Mutating an antibody Fv against a DUF2314 domain-containing protein

The surface this Fv covered, on a DUF2314 domain-containing protein from Hyphomicrobiales, combined strands, glycine-rich loops and a helical flank, with charged side chains set among hydrophobic ones. All structures and binding effects here were predicted from computer-generated interfaces, not measured.

Target: MSLRHAGAVLALGLCLTGTPAQADNIVKAPQNDRELAVAAGKAQASLSEFLKTAIPPAPGTGGHAVKVPLRQGGVTEWVWINGLTLKGADTVAGSLGNTPAIVKGFTPGQTIEVKRSEIVDWIYEKNGRMAGGYSVCVLIGRQKGAAGIAELKAAGFACD

Starting Fv: VH: EVQLVESGGGLVQPGGSLRLSCAASGFGLFFADIHWVRQSPGKGLEWVARIEPYEDDIRYADSVKGRFTISADTSKNTAYLQMNSLRAEDTAIYYCSRSYLFDQQPLEYWGQGTLVTVSS VL: DIQMTQSPILLSASVGDRVTITCRASQDIYNLLAWYQQRTNGSPRLLIYSASRLHSGVPSRFSGSRSGTDFTLTISSLQPEDIADYYCQQAFDDPYTFGAGTKVEIK

Predicted complex (target, then binder):
């Protein structure tokens, strides 16, 4: 599972049932997953500072993105959007970075608008070191254990 | 400081093989998409291949599929392009480049390039 | 493959002139277009990404815009150091394709 697809793993709603082999890849939405809910809380607590760094991008920074919900037919898929702009006091707009794995009718580059309150993660890089990505720590920890967490910490992530 | 340094270019006969290296410093290769892009007088800039090192998410241009293999060794922080069955039209300066984690990101960092000449 | 038609191929202008380079995509690529500068004997350098976003460290005289599948790079006041080749690149779908380039020179 690539990091660019980490949001897709989070995308499945509570009520989805899988076939035998595919069901093992289904991951709960943040509000139904305690560790992901904690990660979202950390992201929300620091979101205003992140947005000041992202819009416009601060010197030496890049790769600014936020993780947001796409909702379709009772399914929620969590995706990363980049190219961030502010639309009023409470709305962030960005470009969809990856093709969603579950929901249909969305394409990369498409503009997505989201309320700030629905943002569950943020990420960027400063001088080669990563910041944010609290949900990445949770997902990689589950997938790859202590070795994955060590690689994330070496890259700059604050994984507990 | 983020840097990319290509090496391994040279003169090779048609049908031959060559391996290019892209040594990264100032960042971990683990969380970056690495691209190879080549430049020739006849075709200009042409994207060749991409790898996400951690997950081996690999893509190739049709012109090189089956002949070129992109790979990475995260322990050496180095990406590679193995070029087999080389043809005259593969003659170009080969750049490695880095984009941020997600698809559709720009190629923000570029190396200096390494020249590959395929000639009898 | 998505074709990127770039024009003009050659642009001659005076220092201080407003310079415009255009790039047309053969299909919708949304805002997934970047502009690069390449000076003689140099590597490409990112100027603009996401059609209109200025990359860090790039002078503010550079700007980008989009109208449908038409994209424009503008240099508001050409400087001697802006002599270079300029390329657009779509990042919507593989293979990521480039325009043929525009050589900018001073009269």

H: and L: mark the binder's heavy and light chains, numbered sequentially, and unprefixed residues are the target's. Each mutant was built on and compared with the baseline, the best design so far.

1. H:p.Tyr100Phe + L:p.Leu32Glu changed a CDR-H3 tyrosine lying against Gly62, Gly63 and Glu125, and a CDR-L1 leucine covering Pro108 and Gly109. The result was a large predicted loss, so the starting design stayed. No reliable pose emerged, leaving no contacts to interpret. Putting a charge against proline and glycine may have been costly, as may removing the hydroxyl.

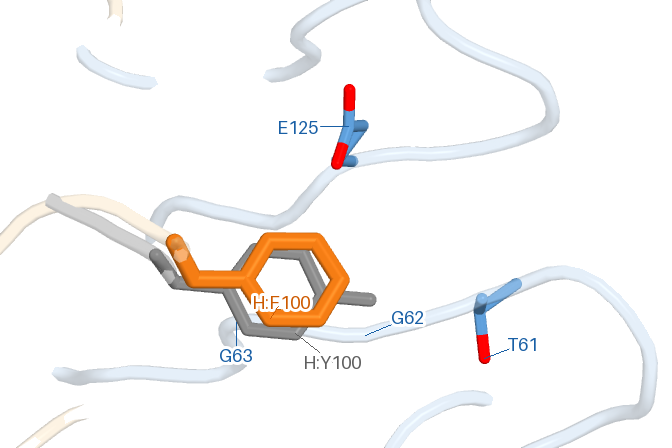
H:p.Tyr100Phe near Gly62, Gly63 and Glu125, with the old side chain gray, the new one orange and target residues blue. The close-ups each come from a single predicted structure, whose polar contacts are dashed; a bond that most other predictions lack is treated as absent in the text.

2. H:p.Tyr100His + H:p.Gln104His replaced the same tyrosine and a glutamine resting on Pro108. A predicted gain made this the baseline. H:His100 kept the tyrosine's neighbours and added hydrogen bonds to Glu125 and the Gly63 backbone, while H:His104 stayed on Pro108. A compact polar ring probably suited position 100, though neither mutation was tested alone.

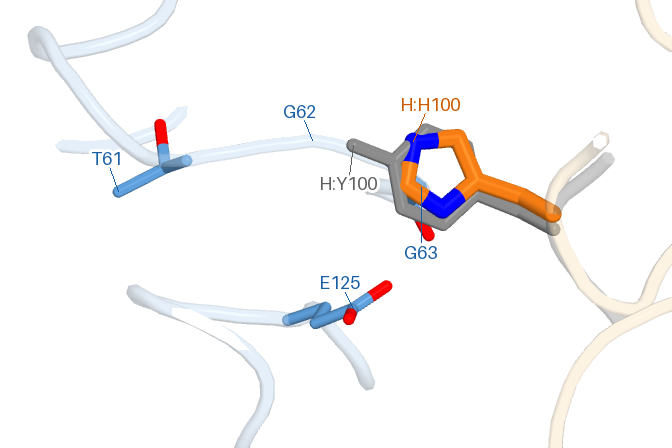
H:p.Tyr100His beside Gly62, Gly63 and Glu125.

3. H:p.Ala32Lys + H:p.Asp33Tyr altered CDR-H1, where the alanine had no lasting contact and the aspartate formed a salt bridge with Arg4. The pair gave a predicted gain and was kept. H:Lys32 made a salt bridge to Glu125, and H:Tyr33 lay against Arg4 and hydrogen-bonded to it. The new charge pair plausibly helped, but H:Phe30 and H:Phe31 also changed partners.

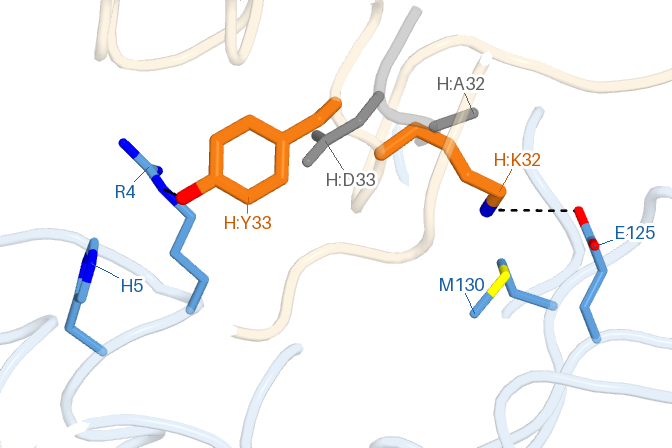
H:p.Ala32Lys + H:p.Asp33Tyr with Arg4, His5, Glu125 and Met130.

4. H:p.Phe31Gln + H:p.Tyr33Val removed two rings, the first contacting Leu3, Ile123 and Met130, the second Arg4. Both mutations were dropped after a large predicted loss. The complex could not be modelled with confidence, so the loss of hydrophobic cover is only a likely explanation.

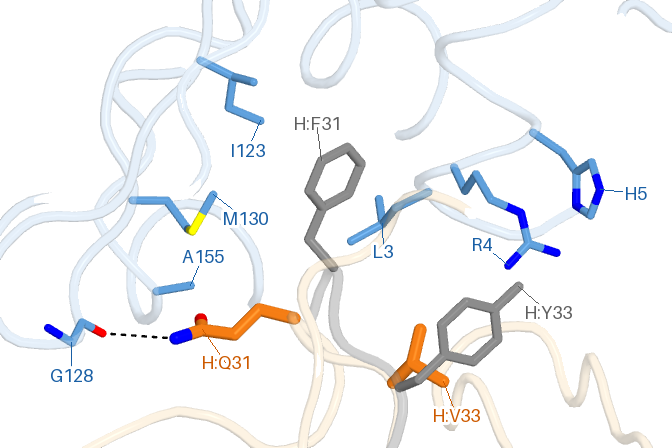
H:p.Phe31Gln + H:p.Tyr33Val among Leu3, Arg4, Ile123 and Met130.

5. H:p.Gly28Asp + H:p.His100Arg exchanged a CDR-H1 glycine that grazed Gly128 and the histidine against Gly63 and Glu125. This brought a predicted loss, and the baseline stood. H:Arg100 formed a salt bridge with Glu125 but lacked the hydrogen bond to Gly63. H:Asp28 met Ala155, and H:Phe27 left Gly128. The missing bond, or an acid placed near the Glu151 helix, could have outweighed the new bridge.

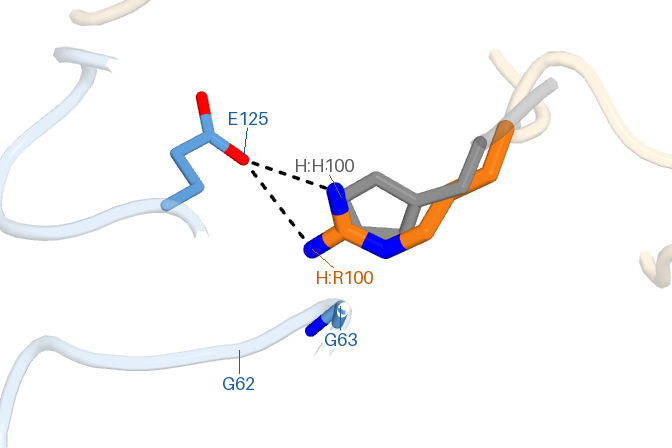
H:p.His100Arg next to Gly62, Gly63 and Glu125.

6. H:p.Gly28Arg changed only that glycine near Gly128. It was carried forward on a predicted gain. The arginine lay along the helical Ala154 and Ala155, and elsewhere L:Ser56 picked up a hydrogen bond to the Gly60 backbone. Arginine's long stem likely suited the small alanines, with its positive tip complementing nearby Glu151 as aspartate could not.

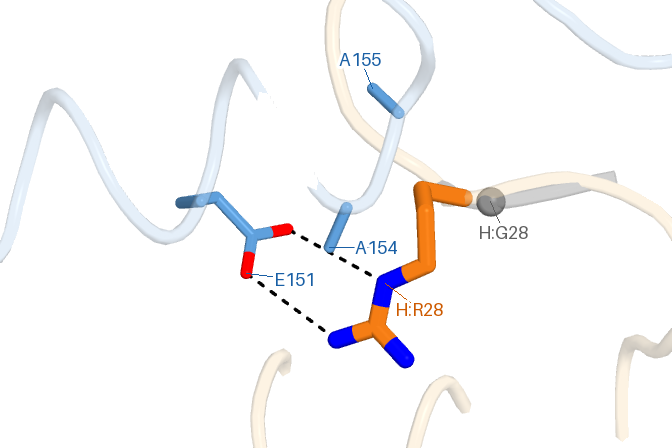
H:p.Gly28Arg alongside Glu151, Ala154 and Ala155.

7. H:p.Leu101Gly + H:p.Asp103Pro replaced a CDR-H3 leucine touching Leu3 and Arg4, and an aspartate hydrogen-bonded to Gly97, Asn98 and Thr99. Predicted binding was about unchanged, and neither was kept. The pose shifted, H:Gly101 only brushed Leu14, and H:Pro103 sat against Gly97 and Asn98 without those bonds. Proline's rigidity may have compensated, but the contacts alone did not explain the tie.

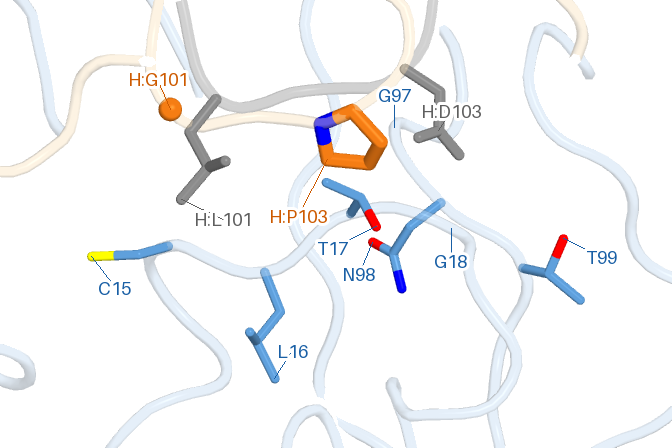
H:p.Leu101Gly + H:p.Asp103Pro with Cys15 to Gly18 and Gly97 to Thr99.

8. H:p.Asp57Asn + H:p.Phe102Leu neutralised a CDR-H2 salt bridge partner of Arg4 and shrank the side chain covering Ala65, Trp80 and Gly97. The prediction hardly moved, so the baseline remained. In a shifted pose, H:Asn57 skimmed Ala8 and H:Leu102 retained only Trp80. New contacts, including a hydrogen bond from H:Gln105 to Asn82, perhaps made up the difference.

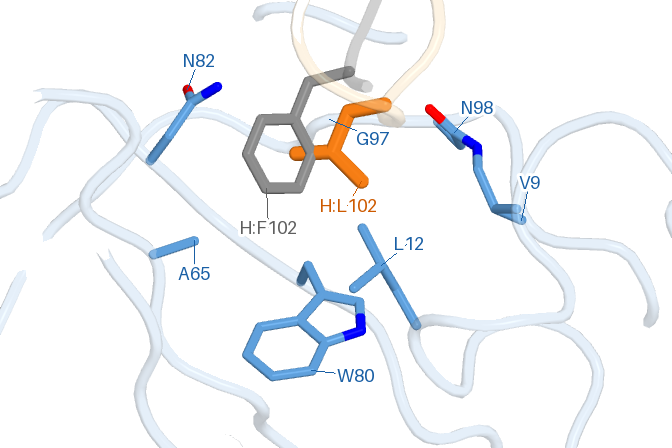
H:p.Phe102Leu near Ala65, Trp80, Asn82 and Gly97.

9. L:p.Phe92Tyr added a hydroxyl to the CDR-L3 ring resting on Pro108. It was predicted to be roughly neutral and was not adopted. The tyrosine also rested on Pro108, suggesting that the shared ring did the work.

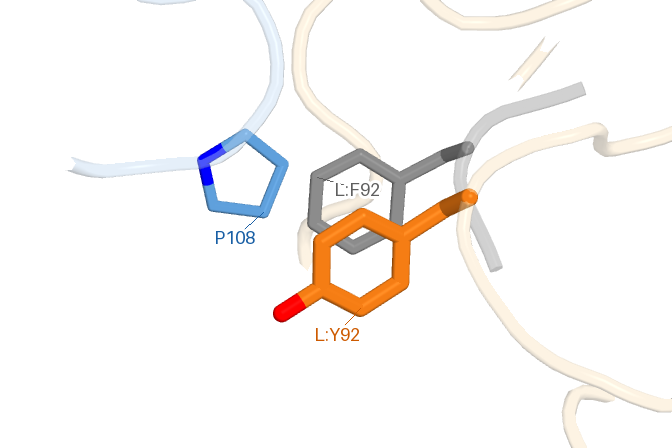
L:p.Phe92Tyr beside Pro108.

10. H:p.Phe27Ile + L:p.Ser56Asn changed a CDR-H1 ring against Gly128 and the CDR-L2 serine bonded to Gly60. A large predicted loss ruled the pair out. H:Ile27 still touched Gly128, and L:Asn56 bonded to the Ala58 and Thr61 backbones instead. These local contacts explained little, though CDR-H3 losing its hold on Gly97 may have contributed.

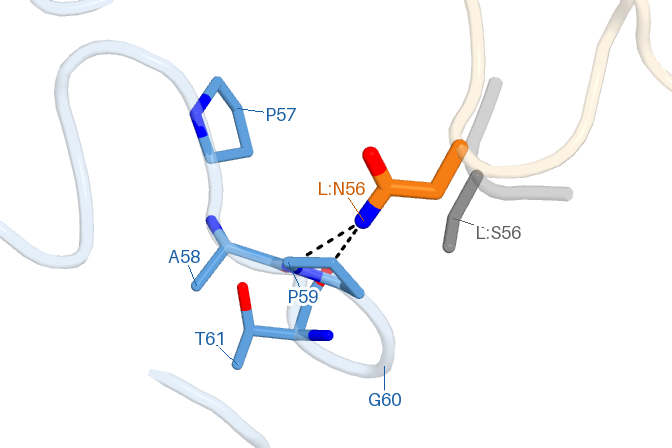
L:p.Ser56Asn by the stretch from Pro57 to Thr61.

11. H:p.Phe31Tyr + L:p.Tyr30Asn replaced a phenylalanine then contacting Leu3 and Ile123, and a CDR-L1 tyrosine on Pro108. This mutant showed a predicted gain and became the baseline. H:Tyr31 nestled among Ile123, Val136 and Phe157, while L:Asn30 hydrogen-bonded to the Pro108 backbone. Fuller hydrophobic packing or the new bond could have been responsible. The Gly97 contacts vanished here too, so they were apparently dispensable.

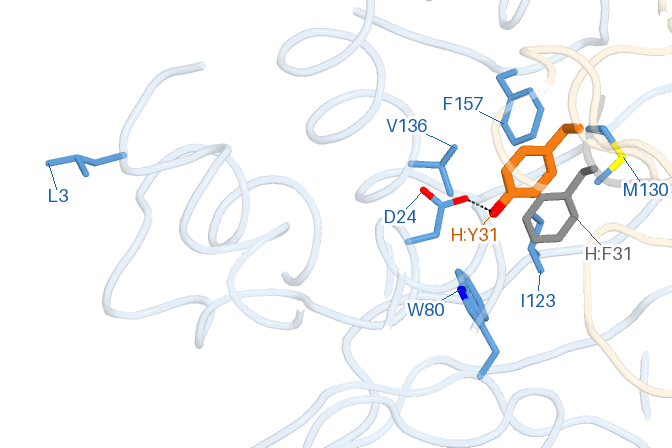
H:p.Phe31Tyr among Ile123, Met130, Val136 and Phe157.

12. H:p.Glu108Asp + L:p.Phe92Tyr shortened a CDR-H3 acid close to the like-charged Glu125 and again altered the ring on Pro108. Both were retained after a predicted gain. Each kept its neighbour, and H:Asp103 regained its backbone bond to Gly97. Since the tyrosine alone was neutral on an earlier baseline, the aspartate was the likelier contributor, perhaps by easing repulsion.

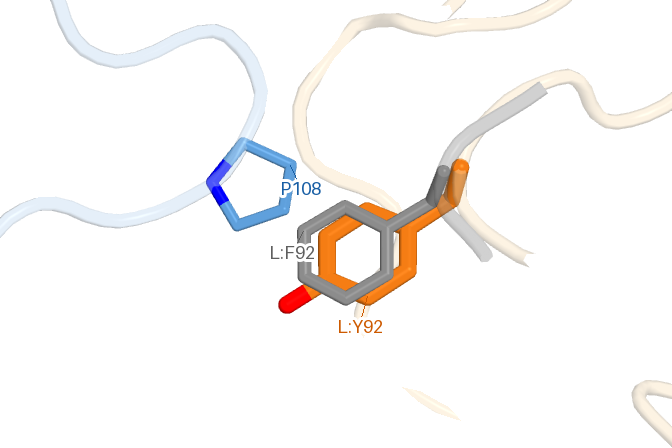
L:p.Phe92Tyr shown with Pro108.

13. H:p.Leu101Gly + L:p.Pro95Val changed two CDR3 residues with no persistent target contact in this baseline. There was little predicted change, and the pair was set aside. Neither replacement engaged the target, which probably explains the tolerance, although H:Phe30 and H:Tyr54 switched partners.

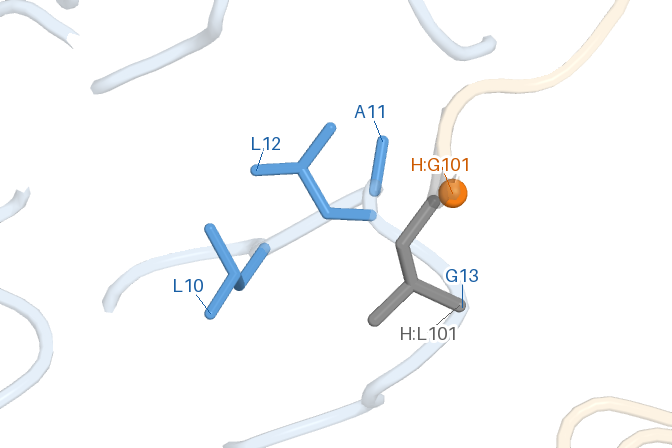
H:p.Leu101Gly with Leu10 to Gly13.

14. H:p.Arg98Phe + L:p.Tyr49Phe replaced a CDR-H3 arginine salt-bridged to Glu125 and a framework tyrosine just reaching Pro57. A predicted loss left the baseline in place. The new rings made only glancing contact, H:Phe98 with Glu125 and L:Phe49 with Gly83. Losing the salt bridge was the likely cost, and another, between H:Arg28 and Glu151, also disappeared.

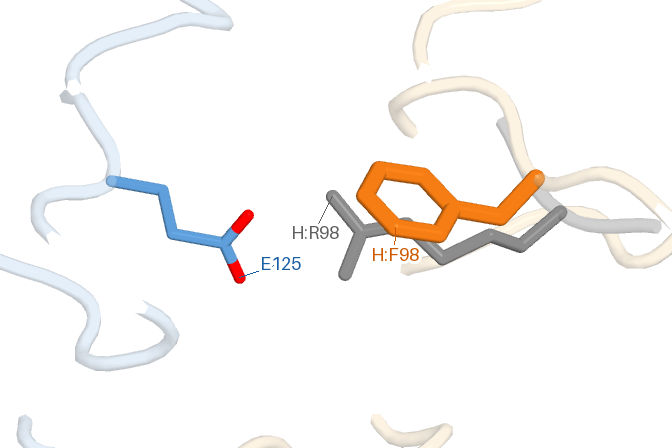
H:p.Arg98Phe next to Glu125.

The best design was mutant 12, which accumulated the mutations of mutants 2, 3, 6, 11 and 12. It showed a large predicted gain over the start, with a confidently modelled interface.

Final Fv: VH: EVQLVESGGGLVQPGGSLRLSCAASGFRLFYKYIHWVRQSPGKGLEWVARIEPYEDDIRYADSVKGRFTISADTSKNTAYLQMNSLRAEDTAIYYCSRSHLFDHQPLDYWGQGTLVTVSS VL: DIQMTQSPILLSASVGDRVTITCRASQDINNLLAWYQQRTNGSPRLLIYSASRLHSGVPSRFSGSRSGTDFTLTISSLQPEDIADYYCQQAYDDPYTFGAGTKVEIK

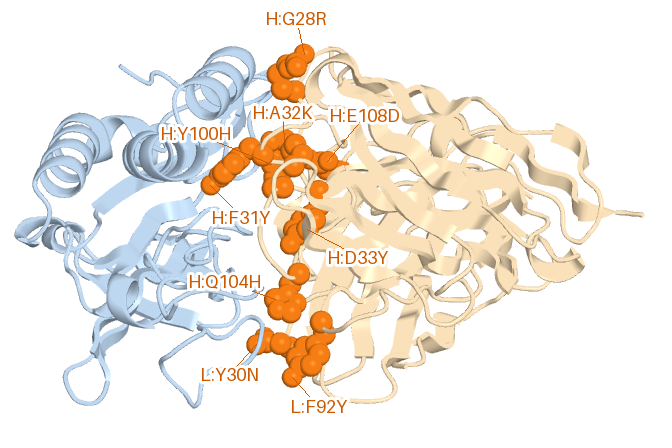
The final complex, with the target pale blue, the binder pale orange and side chains differing from the start as orange spheres.

For this target, the predictions favored positive side chains facing its acids: H:Lys32 and H:Arg98 at Glu125, and H:Arg28 at Glu151. They favored an aromatic ring, H:Tyr31, on the patch of Ile123, Met130, Val136 and Phe157, and compact polar groups at exposed loop backbone, namely H:His100 and L:Asn30. Nonpolar contact completed the interface, with H:Phe102 on Trp80, H:Phe27 on Gly128, and L:Leu32 and L:Tyr92 on Pro108. The early Arg4 contacts did not persist.

The warnings all came from paired mutations, so individual blame is uncertain. The predictions disfavored acids replacing H:Gly28 or L:Leu32, stripping rings from CDR-H1, lengthening L:Ser56 to asparagine, exchanging H:His100 for arginine, and removing the charge of H:Arg98.